# Fitting a helical minibinder to a PAS domain

The site on this Saccharopolyspora PAS domain S-box protein posed a mixed chemical problem. Its strands presented hydrophobic side chains alongside histidine and arginine, and nearby loops carried aspartates. A binder had to cover the nonpolar surface while leaving polar groups with partners or access to water.

Target sequence: MNDFDDRSAVVIADPSGTIQHFNADAELLFGHPAGEAVGASLDLIVPPDFQQAHWAGYYRAMDAAHADLDGTPLHLPVTCRDGQIRVFPGVFSVLRDPYGHALGAVATYAPARDDAEPFTPVATEPAPAQRVGPGAG

Starting binder, 83 residues: MDEEEALRRAEALAPELERLLDDPDASEQEVLRRFVRLAQLVNQFADGGGASGEGEKRFRLQFDAYKAIVERVLAWLRRRRER

Structure prediction before any mutation:
């Protein structure tokens, strides 16, 4: 029920994937200062091996104003400022108007409170089968 | 959660968020929490096929200003960063 807590990192992007908001907890979890993140591409935080698949999914979500995994808890890999890729529990949601146009997206990330279990429904792996990806295979 | 419940919760949450945007004591965390929840609720309703035909009509009437709410939240967040 409550994916969002007091220390959730929040990143908001417009339909082009330009970061519009990057809250204090995102600065703490990822290490990127908000002043550098706002105005940057989501490539700032998406690990390089995932960027092509992320953009394919992002553009499709913006075009459709819909994402299949919207609101679903996932484990999301993040490129942190120190160059390390860390995985956080997170939720992605499309921002849409009532006429089905995408206004952007919001993602929330939680610290691993218990550090217990990766919560990835296997849809987002830290190293997908590279950028060959189309065809589900 | 069914689509009617999602819409009912969204209808209750949207005015609460707008009130927070006018409250000088509102925290960024309170605004973000409600903003994220509202986006999720709207999408749960929309992805459920809009429930009944009446649900779709109600969704359009209740959230005609949703784009404006999103824009208000982003502007509000931007102003706080600049303080």
């Amino acid at each position: 029920m409550n994916d969002f807590d007091d220390r959730s990192a929040v990143v908001i992007a417009d339909p082009s994937g330009t970061i519009q908001h990057f809250n204090a907890d995102a600065e703490l979890l990822f290490g990127h200062p908000a002043g550098e993140a706002v105005g940057a591409s989501l490539d700032l935080i998406v690990p390089p091996d995932f960027q092509q698949a992320h953009w394919a999914g992002y553009y499709r979500a913006m075009d459709a104003a819909h994402a299949d995994l919207d609101g679903t808890p996932l484990h999301l890999p993040v490129t942190c400022r120190d160059g390390q890729i860390r995985v956080f529990p997170g939720v992605f949601s499309v921002l849409r108007d009532p006429y089905g146009h995408a206004l952007g997206a919001v993602a929330t990330y939680a610290p691993a409170r218990d550090d217990a279990e990766p919560f990835t429904p296997v849809a987002t792996e830290p190293a997908p089968a590279q950028r060959v990806g189309p065809g589900a295979g | 959660m069914d689509e009617e419940e999602a819409l009912r919760r969204a209808e209750a949450l949207a005015p609460e968020l707008e009130r927070l945007l006018d409250d000088p004591d509102a925290s960024e965390q309170e605004v973000l929490r409600r903003f994220v929840r509202l986006a999720q609720l709207v999408n749960q309703f929309a992805d459920g096929g809009g429930a009944s035909g009446e649900g779709e009509k109600r969704f359009r009437l209740q959230f005609d200003a949703y784009k404006a709410i999103v824009e208000r939240v982003l502007a509000w967040l931007r102003r706080r960063r600049e303080r």

All structures were models, and effects on binding were predicted from them rather than measured. The binder met the target through helices 2 and 3. Each variant was made from the baseline, meaning the best design at that point. Residues belong to the binder unless identified as the target's.

## 1. p.Val36Arg

In brief, the prediction for p.Val36Arg was far worse. Val36, on helix 2, had rested against target Phe4 and Thr108. Arginine kept those contacts and hydrogen-bonded to the backbone of target Phe4 and Asp5, while Arg33 lost touch with target Phe4. The new bonds probably could not repay the cost of fitting a long, charged side chain into a compact space.

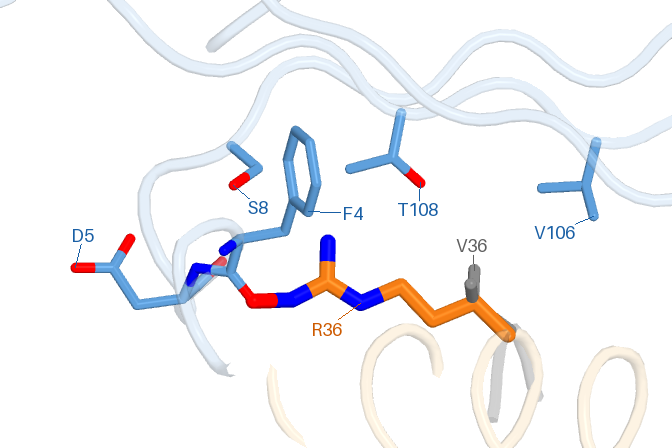
The p.Val36Arg site, with the old side chain gray, the new one orange, and target Phe4, Asp5, Ser8, Val106 and Thr108 blue. Only one of the repeated predictions is pictured each time, with dashes for its possible hydrogen bonds; the text counts only contacts that most of the models share.

## 2. p.Arg33Val and p.Gln40Ala

When it came to p.Arg33Val with p.Gln40Ala, predicted binding stayed about where it was. On helix 2, valine preserved arginine's contact with target Phe4. Gln40 had only grazed target Val91 and Ser93, and alanine still brushed the latter. Neither long side chain appeared essential, but the baseline was kept.

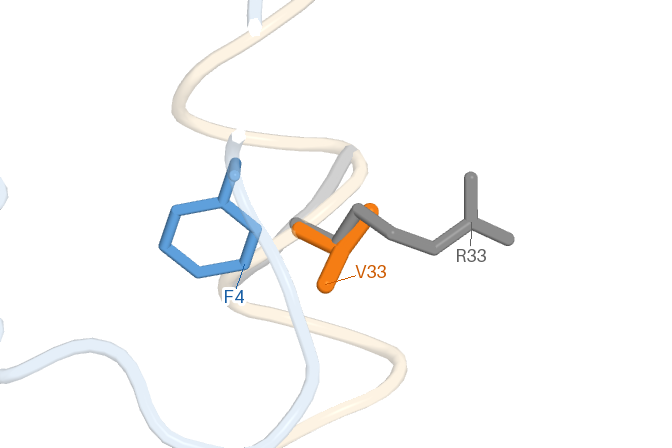
The p.Arg33Val substitution beside target Phe4.

## 3. p.Gly53Pro and p.Asp64Gly

Logged p.Gly53Pro with p.Asp64Gly. Predicted affinity: improved. Both lay in helix 3, where position 53 had no lasting target contact before or after. Gly64 gave up aspartate's hydrogen bond to target Tyr99 and merely skimmed target Pro98 and Tyr99. The contacts did not explain the gain, although proline may have usefully restricted the backbone. Both substitutions were carried forward.

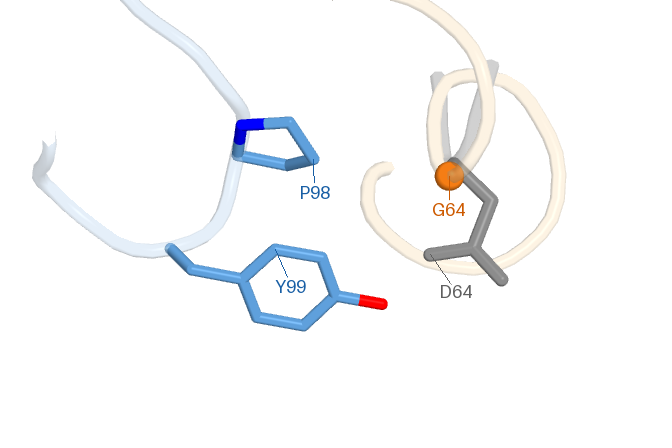
The p.Asp64Gly substitution with target Pro98 and Tyr99.

## 4. p.Arg33Met and p.Asn43His

Versus the baseline, the variant with p.Arg33Met and p.Asn43His was predicted to be the weaker binder. Met33 left target Phe4 and scarcely reached target Asp6. Asn43, on helix 2, had hydrogen-bonded to the target's Asp70, Arg96 and Val94 backbone. Histidine retained only the aspartate as a partner, and Asp47 lost its salt bridge to target Arg96. The ring probably could not reproduce the amide's donor and acceptor geometry.

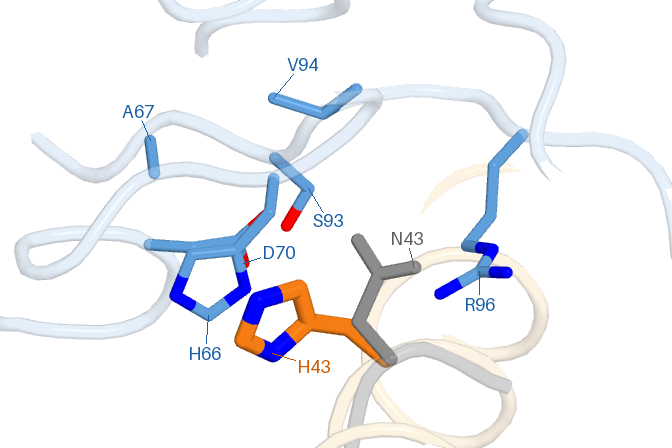
The p.Asn43His substitution among target Asp70, Val94 and Arg96.

## 5. p.Leu77Phe

The p.Leu77Phe variant's affinity was estimated to be lower than the baseline's. Both side chains lay against target His21 from helix 3, so the contacts offered no clear cause. A rigid aromatic ring may have fitted less comfortably than leucine.

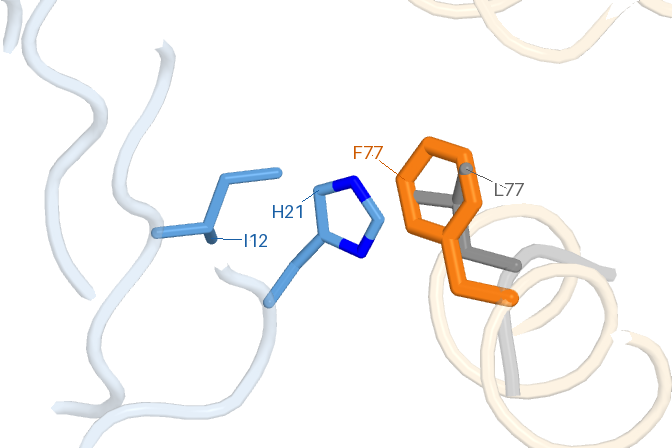
The p.Leu77Phe substitution near target Ile12 and His21.

## 6. p.Val36Leu and p.Phe63His

The computed verdict on p.Val36Leu with p.Phe63His was, in short, much worse. Position 36 exchanged target Thr108 for target Phe4 and Val106. On helix 3, histidine lost phenylalanine's faint contact with target Pro98. Together with the arginine result, this suggested limited room at position 36, though either substitution could have been responsible.

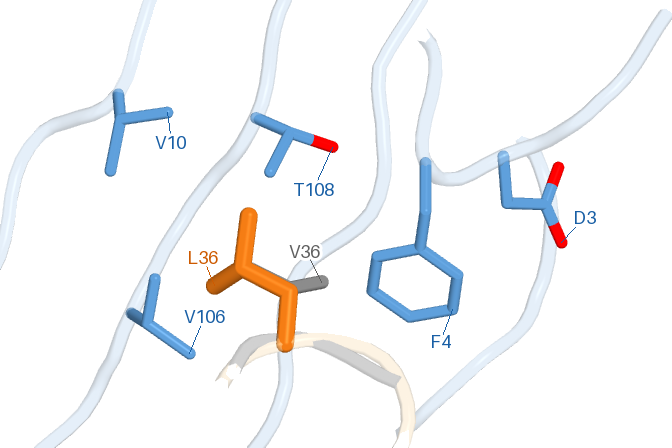
The p.Val36Leu substitution with target Phe4, Val106 and Thr108.

## 7. p.Gln29Glu

As for p.Gln29Glu, modelled binding remained roughly level. Gln29, on helix 2, had touched and hydrogen-bonded to target Asp6, whereas glutamate sat near the like charge of target Asp25. Arg81 gained a hydrogen bond to the backbone of target Gln20, possibly offsetting the repulsion. The substitution was not retained.

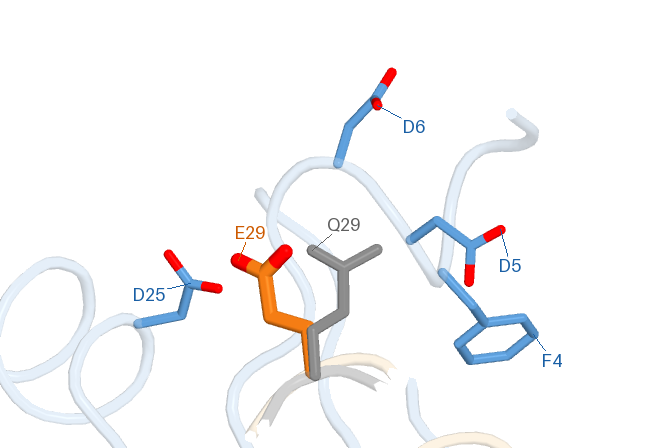
The p.Gln29Glu substitution near target Asp6 and Asp25.

## 8. p.Leu32Met and p.Asn43Gly

Logged p.Leu32Met with p.Asn43Gly. Expected affinity: sharply reduced. Leu32, on helix 2, had nestled against target Phe4, Val10 and His21, while Asn43 had linked the target's Asp70, Arg96 and Val94 backbone. The variant could not be placed reliably, so its contacts were unknown. Glycine removed the amide and may have loosened the helix, but its effect could not be separated from methionine's.

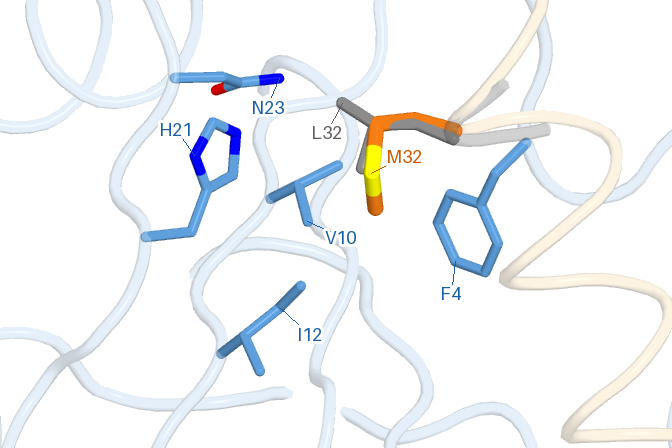
The p.Leu32Met substitution with target Phe4, Val10 and His21.

## 9. p.Leu32His and p.Arg33Trp

Against the baseline, p.Leu32His with p.Arg33Trp gave the weaker predicted binder. His32 kept target Val10, exchanged target Phe4 for target Asn23, and hydrogen-bonded to target His21, which lost its bond to binder Glu28. Trp33 found no stable replacement for arginine's contact with target Phe4. A polar ring at position 32 may have been a poor trade for leucine's nonpolar packing.

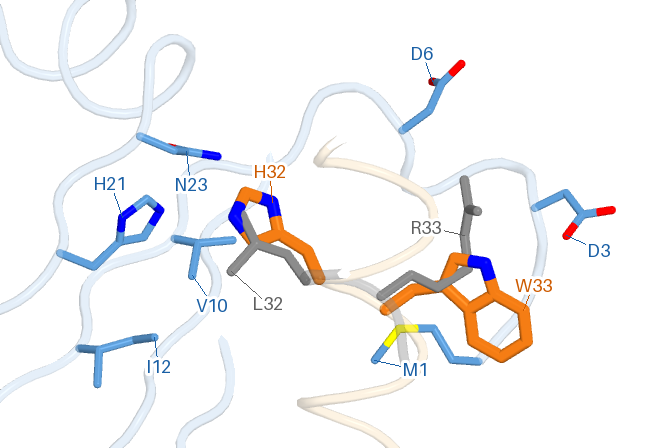
The p.Leu32His and p.Arg33Trp substitutions with target Val10, His21 and Asn23.

## 10. p.Val42Ile and p.Leu61Glu

With p.Val42Ile and p.Leu61Glu, affinity was estimated to exceed the baseline's. Position 42, on helix 2, only grazed target Arg96 in either form, and position 61, on helix 3, made no persistent contact. Elsewhere, Asn43 now leaned against target Arg96, and Tyr66 reached target Leu103. The benefit may therefore have been indirect and could not be assigned to either substitution. Both entered the baseline.

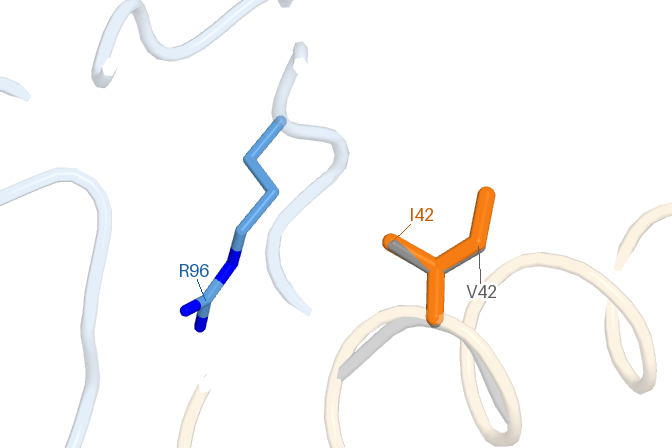
The p.Val42Ile substitution beside target Arg96.

## 11. p.Leu32Met and p.Asn43Trp

Summed up, p.Leu32Met with p.Asn43Trp was predicted to be far worse. Leu32 had contacted target Val10 and His21, and Asn43 had engaged target Asp70, Val94 and Arg96. No trustworthy arrangement emerged for the variant. Tryptophan was plausibly too bulky for asparagine's polar niche, although methionine again confounded the comparison.

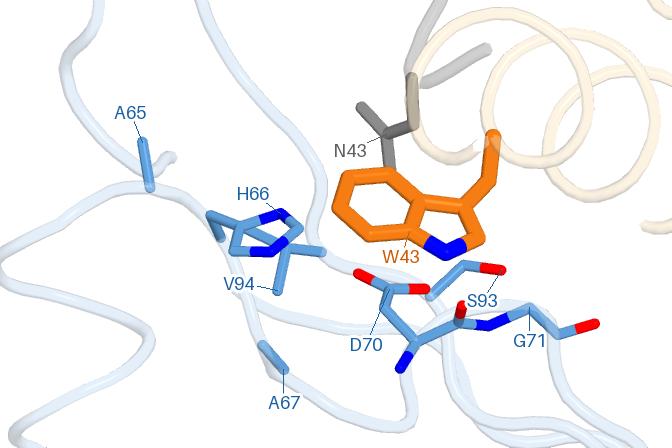
The p.Asn43Trp substitution with target His66, Asp70 and Val94.

## 12. p.Asn43Gly and p.Gly64Glu

When it came to p.Asn43Gly with p.Gly64Glu, predicted binding fell steeply. Gly43 lost the hold on target Asp70, Val94 and Arg96, and the salt bridge from Asp47 to target Arg96 disappeared. Glu64 replaced a glancing contact with packing and a hydrogen bond to target Tyr99. That addition apparently could not compensate for the disrupted polar network.

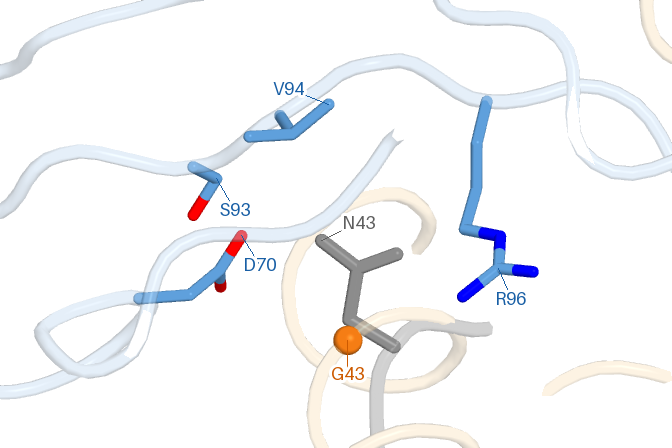
The p.Asn43Gly substitution among target Asp70, Ser93, Val94 and Arg96.

## 13. p.Arg60Glu

Logged p.Arg60Glu. Computed affinity: essentially maintained. Either residue at this helix 3 position lay against target Pro98 and Tyr99, and Phe63 gained packing with target Pro98. Tolerance of the charge reversal suggested that the side chain's carbon stem mattered more than its tip. The baseline kept arginine.

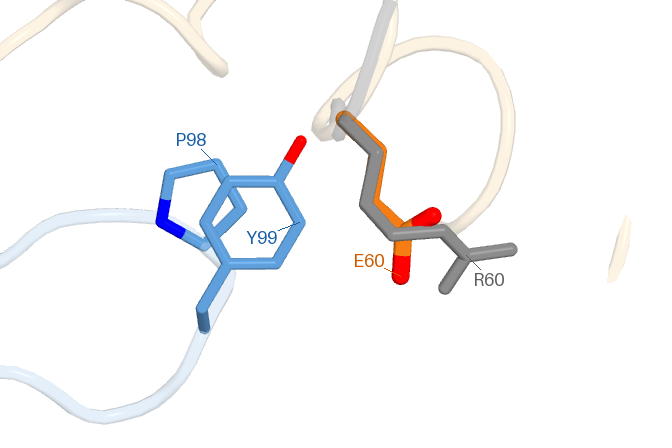
The p.Arg60Glu substitution beside target Pro98 and Tyr99.

## 14. p.Tyr66Phe

Versus the baseline, p.Tyr66Phe was predicted to give the stronger binder. Tyr66, on helix 3, had contacted target Arg96 and Leu103, and phenylalanine kept only the latter. Gln29 also gained a hydrogen bond to the backbone of target Asp6. Removing the hydroxyl may have lowered the cost of burying the ring beside a hydrophobic side chain. The substitution was carried forward.

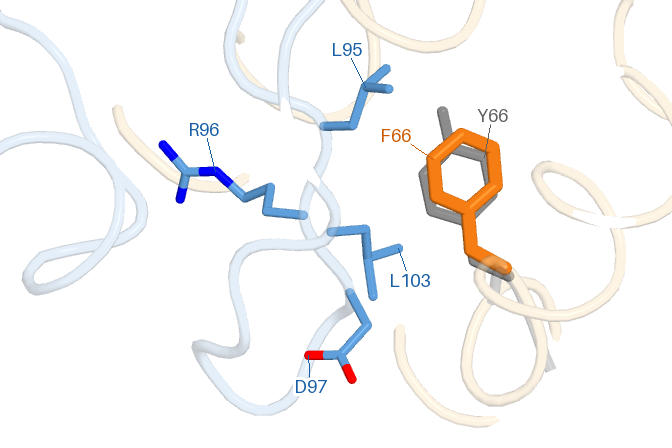
The p.Tyr66Phe substitution with target Leu95, Arg96 and Leu103.

## 15. p.Glu3Pro and p.Ala39Pro

Affinity with p.Glu3Pro and p.Ala39Pro was estimated to be close to the baseline's. Position 3, on helix 1, had no sustained contact in either form. On helix 2, Ala39 had brushed target Leu95, whereas proline settled against target Ser93 and Leu95. Val36 gained target Val10, but Ile42 and Ala46 lost their packing with target Arg96. These changes seemed to cancel, and neither substitution was kept.

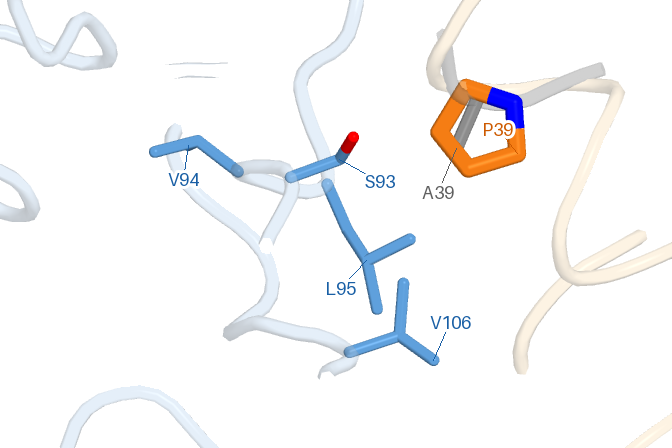
The p.Ala39Pro substitution near target Ser93 and Leu95.

## 16. p.Gln29Glu and p.Phe35Ala

Put briefly, the prediction for p.Gln29Glu with p.Phe35Ala was much worse. Gln29 had hydrogen-bonded to the target's Asp25 and Asp6 backbone, and Phe35, on helix 2, had covered target Ile12 and Leu95. The variant's position on the target was too uncertain to interpret. Since p.Gln29Glu alone had been tolerated on an earlier baseline, loss of the hydrophobic ring was the likelier cause.

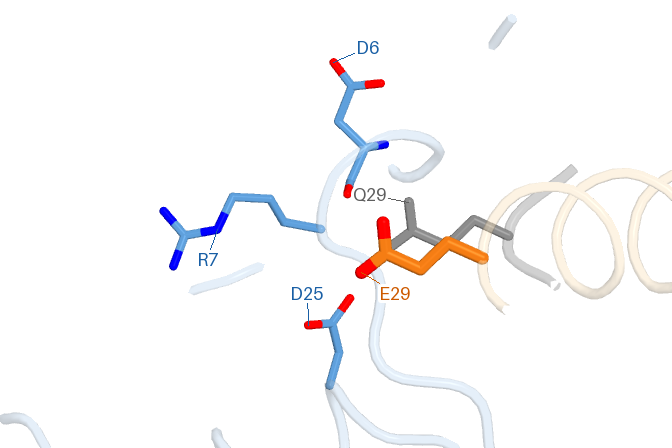
The p.Gln29Glu substitution with target Asp6, Arg7 and Asp25.

## 17. p.Gln29Glu and p.Phe63Arg

As for p.Gln29Glu with p.Phe63Arg, modelled binding weakened greatly. Glu29 lost glutamine's hydrogen bonds. Arg63 kept target Pro98 and added target Tyr99, which lost contact with binder Arg60. Lys67 shifted from target Leu103 to target Asp97, Asn43 stopped packing against target Arg96, and Asp47 gained packing with target His66. Arginine may have unsettled the wider interface, although glutamate could also have cost more on this baseline.

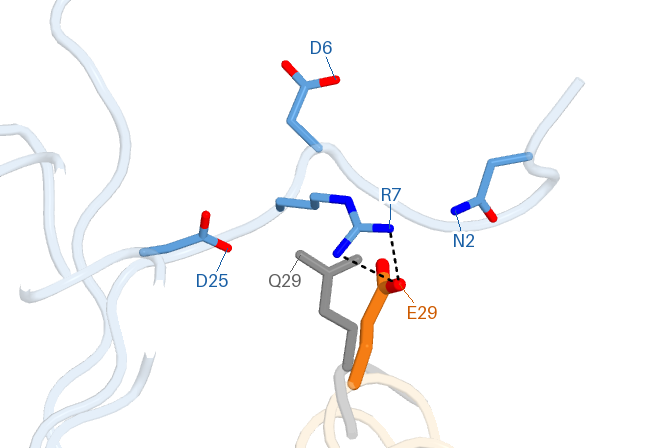
The p.Gln29Glu substitution near target Asn2, Asp6, Arg7 and Asp25.

## 18. p.Leu32Met and p.Gln40Asn

Logged p.Leu32Met with p.Gln40Asn. Predicted affinity: greatly worsened. Methionine kept target Val10 and reached target Ile12, but abandoned target His21 and Asn23. Asn40 hydrogen-bonded to target Ser93, which glutamine had only skimmed. Because position 40 had accepted alanine in variant 2, suspicion fell on the loss of leucine's branched shape, though methionine was never tested alone.

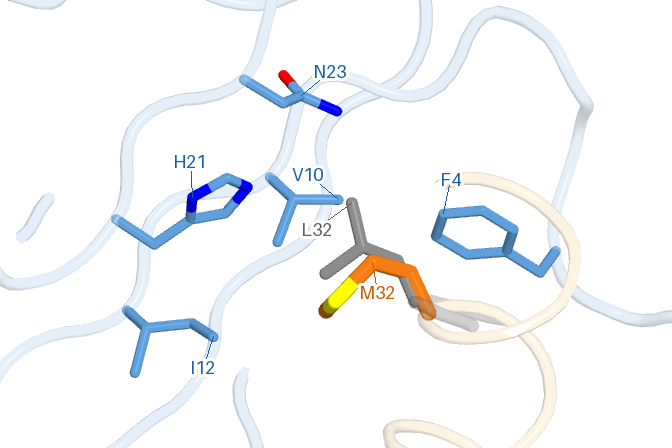
The p.Leu32Met substitution among target Val10, Ile12, His21 and Asn23.

## 19. p.Ala39Pro

Compared with the baseline, p.Ala39Pro alone was expected to bind about equally well. Proline again turned alanine's light touch on target Leu95 into packing with target Ser93 and Leu95, and Val36 gained target Val10. Proline's tendency to distort helices may have offset the added contact. Alanine was retained.

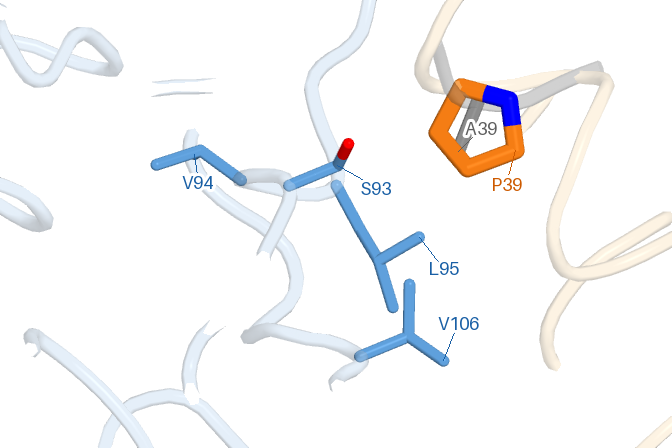
The p.Ala39Pro substitution with target Ser93, Val94, Leu95 and Val106.

## The resulting design and the target's preferences

The best design was variant 14, which carried p.Val42Ile, p.Gly53Pro, p.Leu61Glu, p.Asp64Gly and p.Tyr66Phe. It was predicted to bind far better than the starting design, and its interface was modelled with confidence.

Final sequence: MDEEEALRRAEALAPELERLLDDPDASEQEVLRRFVRLAQLINQFADGGGASPEGEKRFREQFGAFKAIVERVLAWLRRRRER

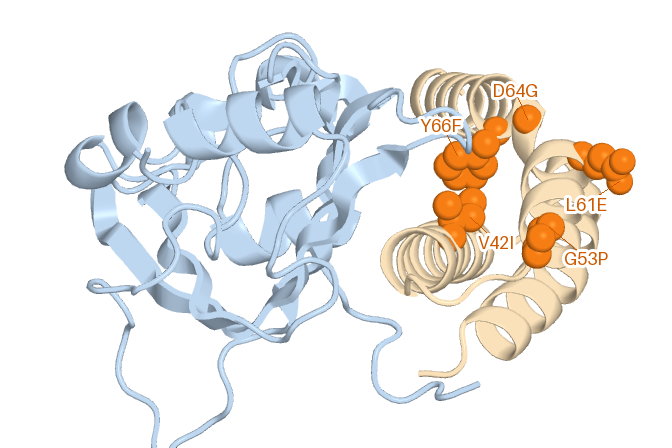
The whole final complex, with the target pale blue, the binder pale orange and side chains that differ from the start as orange spheres.

The predictions favored a closely fitted hydrophobic face on helix 2: branched Leu32 against target Val10, His21 and Asn23, aromatic Phe35 over target Ile12 and Leu95, and compact Val36 on target Thr108. Farther along, they favored a small amide, Asn43, linking the target's Asp70, Arg96 and Val94 backbone, with acidic Asp47 engaging target His66 and Arg96. Much of this evidence came from paired substitutions, so individual contributions remained inferences.

On helix 3, the models preferred phenylalanine to tyrosine at position 66 beside target Leu103, and leucine to phenylalanine at position 77 beside target His21. Phenylalanine also appeared to suit position 63 near target Pro98. Positions 39 and 60 tolerated the changes tried, and the paired gains came from sites with little direct contact.

The predictions argued against enlarging position 36, replacing Leu32 or Asn43, stripping the ring from position 35, or making position 63 polar. An added hydrogen bond was no guarantee of improvement. They favored preserving the central packing and polar network while making modest changes around them.